Q: The target is D-aminoacyl-tRNA deacylase from Clostridium sp.

Target sequence: MKVVVQRSKKSSVKVTDKVVGSINHGLVLLVSFTAEDSSKEIDWMINKILHLRIFDDENKIMNKSVLDVTGEILSISQFTLYANCNKGCRPSYQKALNGRDANTLYQEFNRKLKKYIHVEEGIFGSDMLVNIENDGPVTIILEKNKEVC

Starting minibinder sequence: HDDEDEDEDQAAQDAADLAEIARLFAENEGKPFPRLKRRFFGPGANPRASVRYDPETGLVVLTFESEAGNIKIIAQFTPAQFLRLVRAVLAQ

Predicted complex (target, then binder):
Amino acid sequence: MKVVVQRSKKSSVKVTDKVVGSINHGLVLLVSFTAEDSSKEIDWMINKILHLRIFDDENKIMNKSVLDVTGEILSISQFTLYANCNKGCRPSYQKALNGRDANTLYQEFNRKLKKYIHVEEGIFGSDMLVNIENDGPVTIILEKNKEVC
Amino acid sequence: HDDEDEDEDQAAQDAADLAEIARLFAENEGKPFPRLKRRFFGPGANPRASVRYDPETGLVVLTFESEAGNIKIIAQFTPAQFLRLVRAVLAQ
């Protein structure tokens, strides 16, 4: 699975010109899955996201997590994170998980994340307009796949 | 004109911050890498690590990749943010 983490001020998602999710301060997550992803990759990813020290302390040093600052999360599904453009400008999505199975993993990810922090969501499979105030900027790209032995 | 002066001041500050980052890495024989690794990747692993400056975005790019290739972390910072972080991990 792959997640793009952006430190955020105000951010929101619209579907059909209506705001369906918004946060004031925290993280925006762009989330995608592969066919080999399981609860194991989800659990690793949640723990990593919640404990990333990318928020400033009183000395302007990134020592605080999203939990430490009582932040919020805007979670957005984004299958195009697995775009392969290595052989041209036409993206390939062969590694991306199909819609129904991806939604199952996405819902598990959000459900588990909500145990620890306030989470706002987009609508899976919809055309979305996402407005992100990246604060910094600070962007972290996290990838966790099944280990090949 | 004010925008041009502000861009030149920021570029000069970024260049100074990048020079100081390079000096700290060289003076400490690359010691910031294992400490940054522990912060972002975690203990008990030996990932490949690199740092580069991207002049197109104006950001420092820190990359970790596990030996098995199943974990990748790419973090982006302004030069000022990264310099503060380098100083903090050297003070540990």
């Amino acid at each position: 699975m792959k997640v793009v983490v952006q430190r955020s001020k105000k951010s929101s998602v619209k579907v059909t010109d209506k705001v369906v999710g918004s946060i004031n301060h925290g993280l925006v997550l762009l989330v995608s899955f592969t066919a080999e992803d399981s609860s194991k990759e989800i659990d690793w990813m949640i723990n990593k996201i919640l404990h990333l020290r990318i928020f400033d302390d009183e000395n302007k040093i990134m020592n605080k997590s999203v939990l430490d600052v009582t932040g919020e999360i805007l979670s957005i599904s984004q299958f195009t994170l697995y775009a392969n453009c290595n052989k041209g400008c036409r993206p390939s999505y062969q590694k991306a998980l199909n819609g129904r199975d991806a939604n199952t993993l996405y819902q598990e990810f959000n459900r588990k994340l909500k145990k620890y922090i306030h989470v706002e969501e987009g609508i899976f499979g919809s055309d979305m307009l996402v407005n992100i105030e990246n604060d910094g900027p600070v962007t972290i790209i996290l990838e966790k796949n099944k280990e090949v032995c | 004109h004010d925008d041009e002066d502000e861009d030149e001041d920021q570029a000069a500050q970024d260049a100074a911050d990048l020079a100081e980052i390079a000096r700290l890495f060289a003076e400490n024989e690359g010691k910031p890498f294992p400490r940054l690794k522990r912060r972002f990747f975690g203990p008990g692993a030996n990932p490949r690590a690199s740092v580069r400056y991207d002049p197109e975005t104006g950001l420092v790019v820190l990359t970790f990749e596990s030996e098995a290739g199943n974990i990748k972390i790419i973090a982006q910072f302004t030069p000022a943010q990264f310099l503060r972080l380098v100083r903090a991990v050297l003070a540990q």

A: Every structure and outcome here is computed, and none rests on a binding measurement.

Q: Binder Arg39 hydrogen-bonds to target Met62 and Asn63, near target Arg53. Binder Ile71 rests against target Trp44 and Lys144, and Ile74 pairs backbones with target Ile141. Which way does predicted affinity move with Arg39Leu, Ile71Glu and Ile74Tyr?

A: Sharply downward. Glu71 forms a salt bridge with target Lys144 and Tyr74 leans on Ile141, but Leu39 only rests against Arg53. Losing the arginine's hydrogen bonds, or placing a charge beside the target's tryptophan, may outweigh the gains.

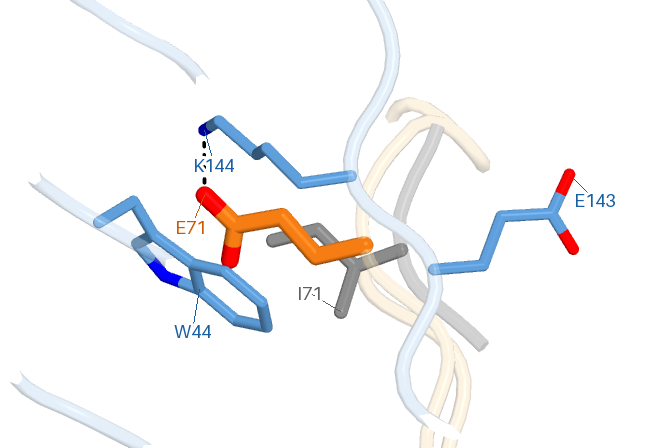
Ile71Glu with target Trp44, Glu143 and Lys144, showing the old side chain in gray, the new one in orange and target residues in blue. These views use one predicted model apiece and draw its polar contacts as dashes; the discussion ignores those that don't recur across predictions.

Q: Binder loop residue Asn70 hydrogen-bonds to target Asn145 and touches Glu147, while Gln81 grazes target Arg7 and Met62. What would you expect from Asn70Asp with Gln81Asp?

A: Probably much weaker binding. Asp70 and Asp81 form salt bridges with target Lys144 and Arg7, respectively. However, Asp70 gives up a side-chain hydrogen bond and sits near the like-charged Glu147, and binder Ala88 leaves target Ile61. Salt bridges may not repay the cost of stripping water from charged groups.

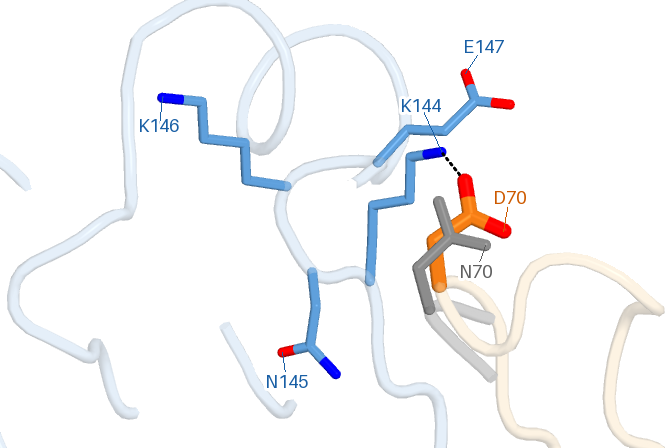
Asn70Asp with target Lys144, Asn145, Lys146 and Glu147.

Q: Binder Phe40 makes a backbone hydrogen bond to target Lys48, Ile71 touches target Trp44 and Lys144, and Lys72 pairs backbones with target Glu143. Do Phe40Trp, Ile71Met and Lys72His weaken the interaction?

A: Yes, the prediction is far weaker. The old contacts survive, Trp40 reaches target Leu52, and His72 adds a hydrogen bond to Glu143, so the contacts do not explain the drop.

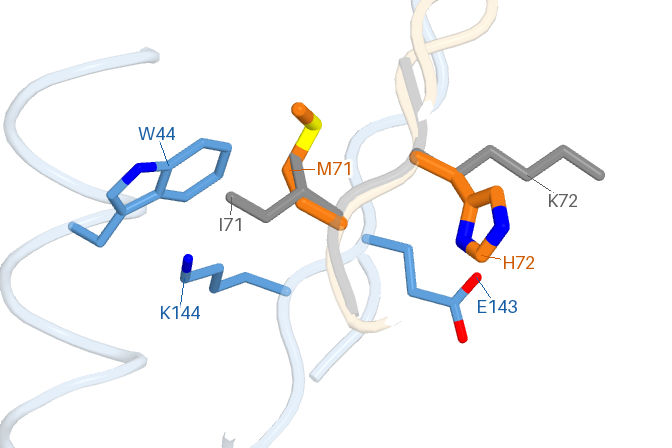
Ile71Met and Lys72His with target Trp44, Glu143 and Lys144.

Q: Binder Arg39 reaches from the second helix to target Met62 and Asn63, and Ala68 touches target Glu147. Do Arg39Gly and Ala68Ile leave binding unchanged?

A: No, predicted binding falls steeply. Gly39 makes no lasting contact. Ile68 still touches target Glu147, but binder Asn70 loses its side-chain hold on Asn145 and Glu147. Glycine removes the hydrogen-bonding side chain and may also loosen the helix.

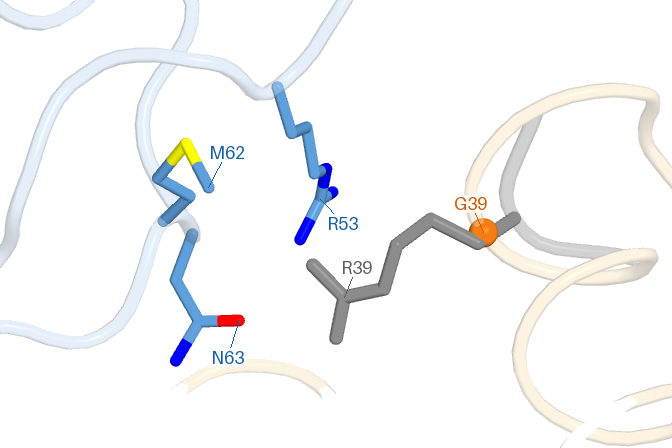
Arg39Gly with target Arg53, Met62 and Asn63.

Q: Consider Arg39Lys, Phe41Leu and Asn70Asp. The original residues hydrogen-bond to target Met62 and Asn63, to Lys48, and to Asn145, respectively. Does this mutant raise, lower or preserve binding?

A: It lowers predicted binding. Lys39 and Leu41 keep their hydrogen bonds, while Asp70 again trades a hydrogen bond for a salt bridge to target Lys144, close to Glu147. No single cause stands out, and the starting sequence remains the best design so far.

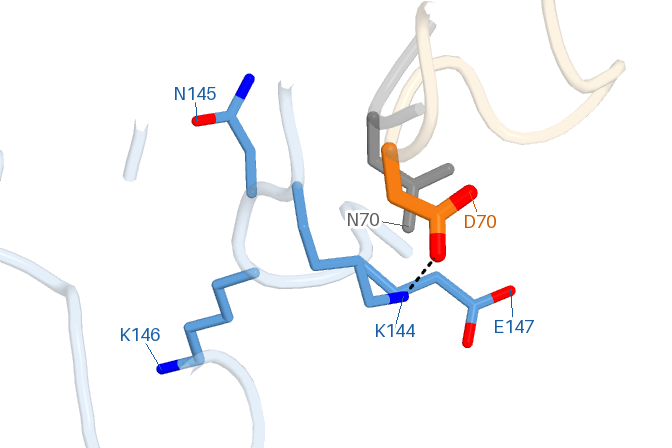
Asn70Asp beside target Lys144, Asn145, Lys146 and Glu147.

Q: In the binder's third strand, Ile74 and Gln76 pair backbones with target Ile141 and Thr139. Which direction does affinity take with Ile74Thr and Gln76Phe?

A: Upward, in the prediction. The pairing holds, and Phe76 lies across target Thr139 and Ile141. Binder Phe40, Lys72 and Ile73 also settle against target Ile140, Glu143 and Lys48, respectively. The ring plausibly covers a nonpolar patch while the compact threonine suits the strand, though their effects cannot be separated. Both substitutions carry forward.

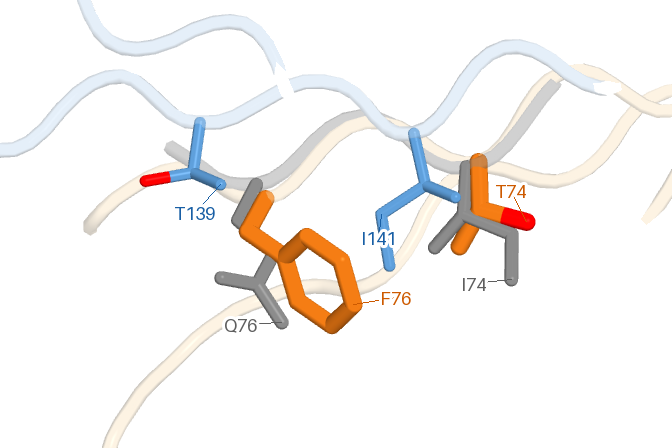
Gln76Phe and Ile74Thr with target Thr139 and Ile141.

Q: Binder Phe40 now touches target Ile140, Ile71 touches target Trp44 and Lys144, and Phe76 covers target Thr139 and Ile141. What should Phe40Tyr, Ile71Glu and Phe76Ile do?

A: Probably weaken binding relative to the best design so far. Tyr40 touches target Leu52 instead of Ile140, Glu71 forms a salt bridge with Lys144, and Ile76 keeps only the backbone pairing. Losing the ring's coverage is a plausible cost, and the charge at 71 again appears in a poorer mutant.

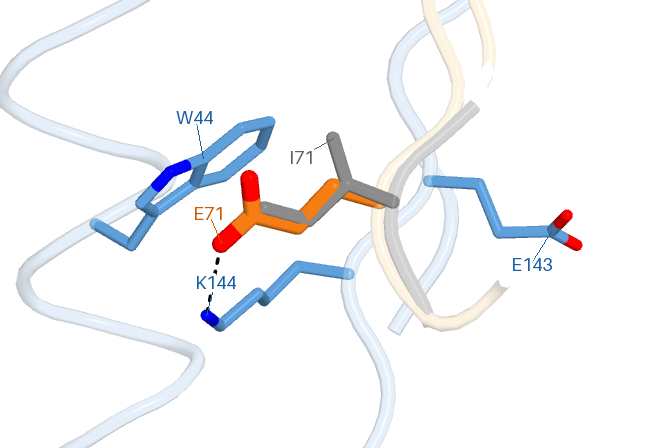
Ile71Glu with target Trp44, Glu143 and Lys144.

Q: Binder loop residue Gly42 brushes target Lys48, while Thr74 and Phe76 lie along target Ile141 and Thr139. Do Gly42Trp, Thr74Gln and Phe76Trp weaken the interaction?

A: Yes, greatly, by the prediction. The computed placement of the binder is too uncertain to describe its contacts. Each side chain grows, so crowding is possible, as is strain in a loop that loses its glycine.

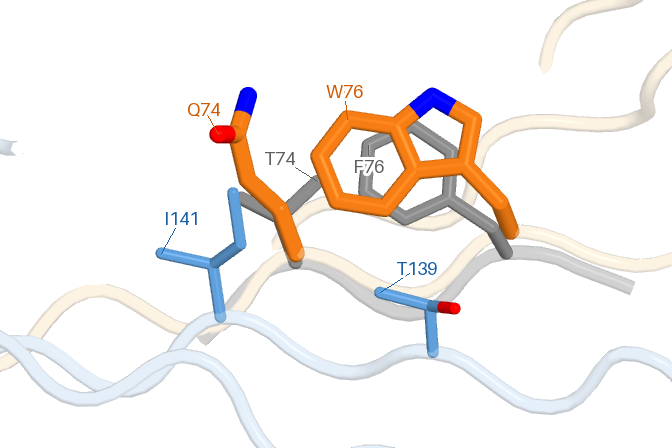
Phe76Trp and Thr74Gln with target Thr139 and Ile141.

Q: Binder Pro34 has no regular partner, Asn70 pairs backbones with target Asn145 and touches Glu147, and Thr78 just reaches target Pro137. Is binding unchanged by Pro34Ala, Asn70Asp and Thr78Pro?

A: No, predicted binding goes up, and all three carry forward. Pro78 nestles against target Pro137, Asp70 forms its salt bridge with Lys144, and Ala34 stays off the interface. Binder Arg39 gains a hydrogen bond to the backbone of target Arg53, while Phe41 loses its bond to Lys48. Proline may stiffen the loop and alanine steady the helix. Asp70 also appears in poorer mutants, so its own value is unclear.

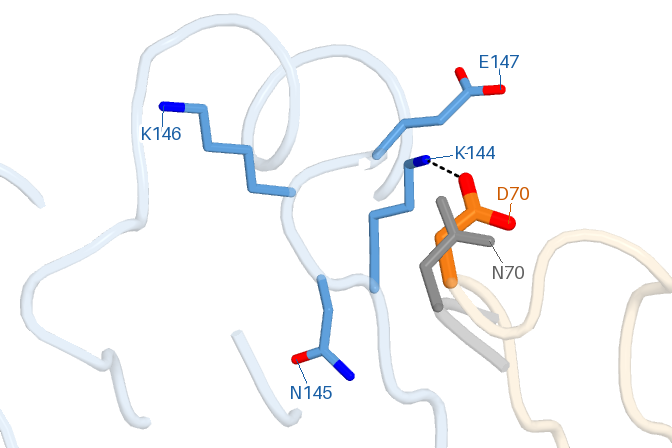
Asn70Asp near target Lys144, Asn145, Lys146 and Glu147.

Q: Consider Phe41Gly, Pro43Leu and Gln81Ala. Binder Phe41 now only skims target Lys48, Pro43 has no lasting contact, and Gln81 hydrogen-bonds to target Arg7 and touches Gly136 and Val138. Is binding raised, lowered or preserved?

A: Lowered, in the model. Gly41 regains the backbone bond to target Lys48, Leu43 finds no partner, and Ala81 only grazes Met62, which binder Phe77 now touches. The cost could lie in the glutamine's lost contacts or in a more flexible backbone around 41 and 43.

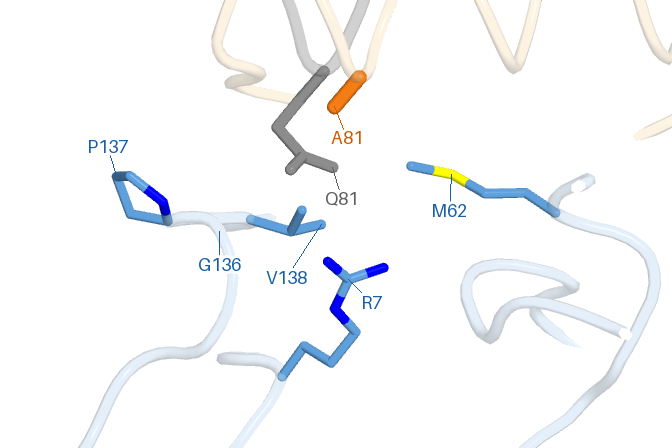
Gln81Ala with target Arg7, Met62, Gly136, Pro137 and Val138.

Q: Binder Pro32 and Val89 make no sustained target contact, and Phe41 skims target Lys48. Where does affinity go with Pro32Leu, Phe41Gly and Val89Leu?

A: It is predicted to fall. Neither leucine engages the target. Gly41 bonds to target Lys48 and binder Ala88 meets Ile61, but binder Phe40 loses Lys48 and Leu52, and Arg39 loses its bond to Arg53. Both mutants with Gly41 fare worse, suggesting that the phenylalanine helps hold this helix in place.

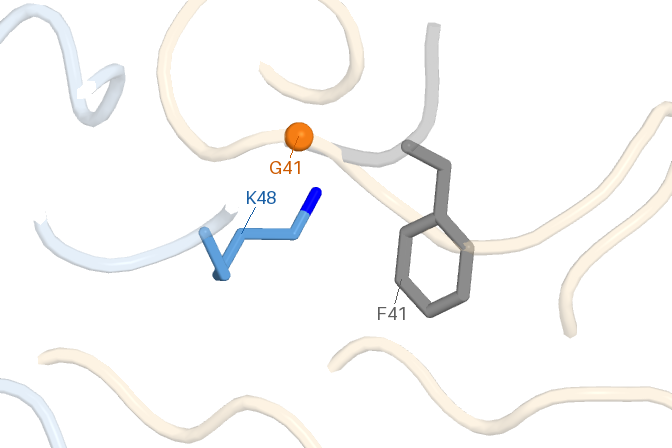
Phe41Gly with target Lys48.

Q: Binder Ala75 touches target Ile140, Gln81 contacts target Arg7, Gly136 and Val138, and Val89 is off the interface. What do you expect of Ala75Gly, Gln81Ala and Val89Leu?

A: Probably stronger binding, and this becomes the best design so far. Gly75 and Ala81 touch the target only lightly, and Leu89 has no steady partner. Binder Leu59 meets target Pro137, Phe77 meets Met62, and Phe41 regains Lys48, while binder Arg84 no longer sits near the like-charged Arg7. Smaller residues may let the surfaces settle together. Ala81 and Leu89 each occur in a poorer mutant too, so the benefit may depend on the combination.

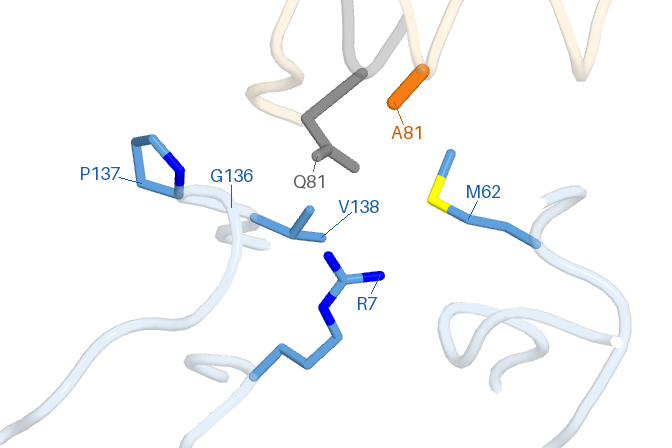
Gln81Ala among target Arg7, Met62, Gly136, Pro137 and Val138.

Q: Binder Phe41 has its backbone bond to target Lys48, and Lys72 both pairs with and lies against target Glu143. Do Phe41Pro and Lys72Val weaken the interaction?

A: Yes, the predicted loss is large. Both keep their backbone bonds, but Val72 no longer lies against target Glu143. Binder Phe40 loses its bond to target Lys48, and Arg84 stops resting on Lys60. Proline may distort the helix, and valine lacks the reach and positive charge that suit a neighboring glutamate.

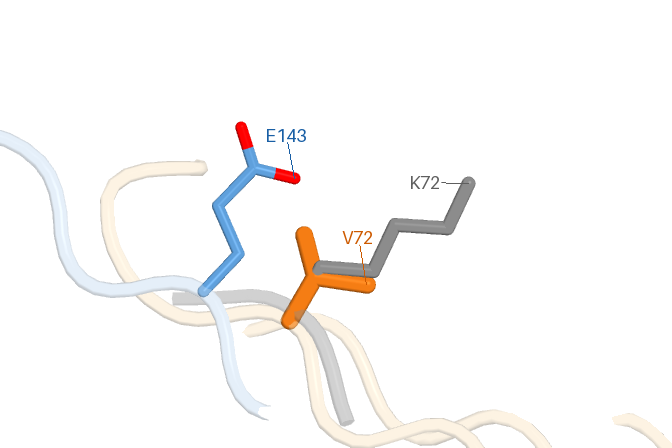
Lys72Val with target Glu143.

Q: Binder Leu59 touches target Pro137, Thr74 pairs with target Ile141, and Pro78 rests against target Gly136 and Pro137. Do Leu59Phe, Thr74Asn and Pro78Thr leave binding as it is?

A: No, computed binding drops sharply. Phe59 and Asn74 keep the old contacts, but Thr78 loses target Gly136, and binder Phe41 loses Lys48. Gains elsewhere, including a salt bridge from binder Arg84 to target Asp56, do not compensate. Asparagine suits strands less well than threonine, and the loop may miss its rigid proline.

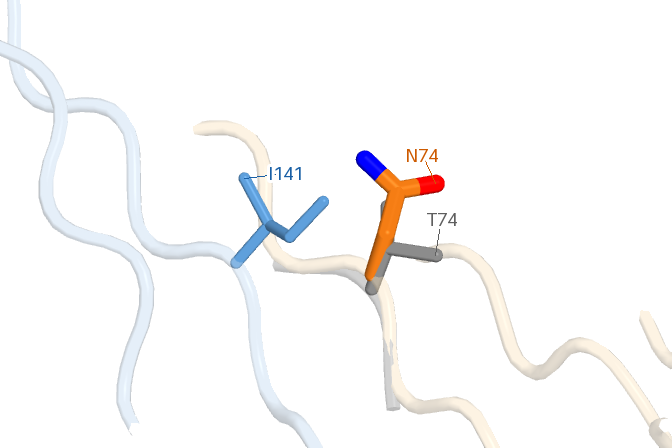
Thr74Asn with target Ile141.

Q: Consider Arg39Gln, Lys72Arg and Ala88Tyr. Binder Arg39 contacts target Arg53, Met62 and Asn63, Lys72 lies against target Glu143, and Ala88 touches target Ile61. Does this raise, lower or preserve binding?

A: It roughly preserves predicted binding, and the substitutions are not kept. Gln39 hydrogen-bonds to the backbones of target Arg53 and Met62, shedding the charge repulsion but losing Asn63. Arg72 behaves like the lysine, and Tyr88 touches target Ile61 and Asn63. These changes may be individually neutral or may offset one another.

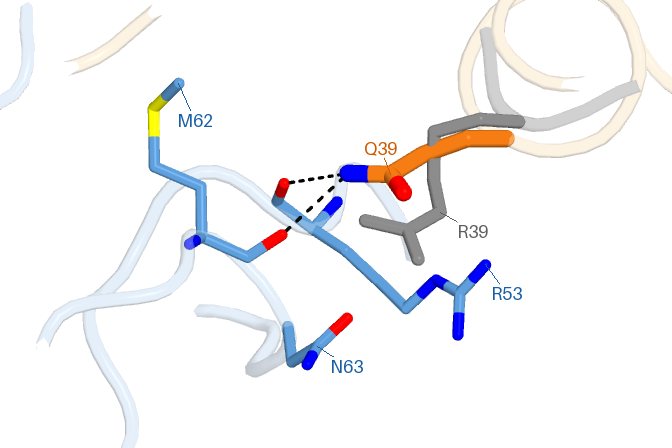
Arg39Gln with target Arg53, Met62 and Asn63.

Q: Which design is best overall?

A: The one carrying Pro34Ala, Asn70Asp, Ile74Thr, Ala75Gly, Gln76Phe, Thr78Pro, Gln81Ala and Val89Leu. It is predicted to bind far better than the starting design, with a confidently modelled interface.

Final sequence: HDDEDEDEDQAAQDAADLAEIARLFAENEGKPFARLKRRFFGPGANPRASVRYDPETGLVVLTFESEAGDIKITGFFPPAAFLRLVRALLAQ

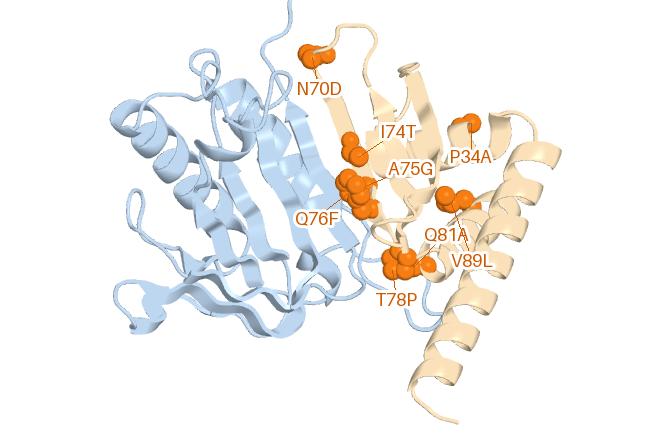
The whole final complex, with the target in pale blue, the binder in pale orange and side chains that differ from the start as orange spheres.

Q: What does this target want from a binder?

A: The predictions favor backbone pairing from binder positions 70, 72, 74 and 76 to target Asn145, Glu143, Ile141 and Thr139. Along that stretch they favor isoleucine at 71 against target Trp44, a long positive side chain at 72, threonine at 74 and phenylalanine at 76. Nonpolar binder residues extend the interface, with Ile73 on target Leu142, Leu59 and Pro78 on Pro137, Phe77 and Leu85 on Met62, and Ala88 on Ile61.

In the binder's second helix, they favor a hydrogen-bond donor at 39 reaching target Met62, such as arginine or perhaps glutamine, and phenylalanines at 40 and 41, whose backbones bond to target Lys48. Small residues at 75 and 81 work in the winning combination.

They disfavor mutants with glycine or leucine at 39, glycine or proline at 41, glutamate at 71, or added bulk at 42, 74 and 76 together, and a new salt bridge is no guarantee of improvement. Because every mutant combines substitutions, each preference for a single position remains an inference.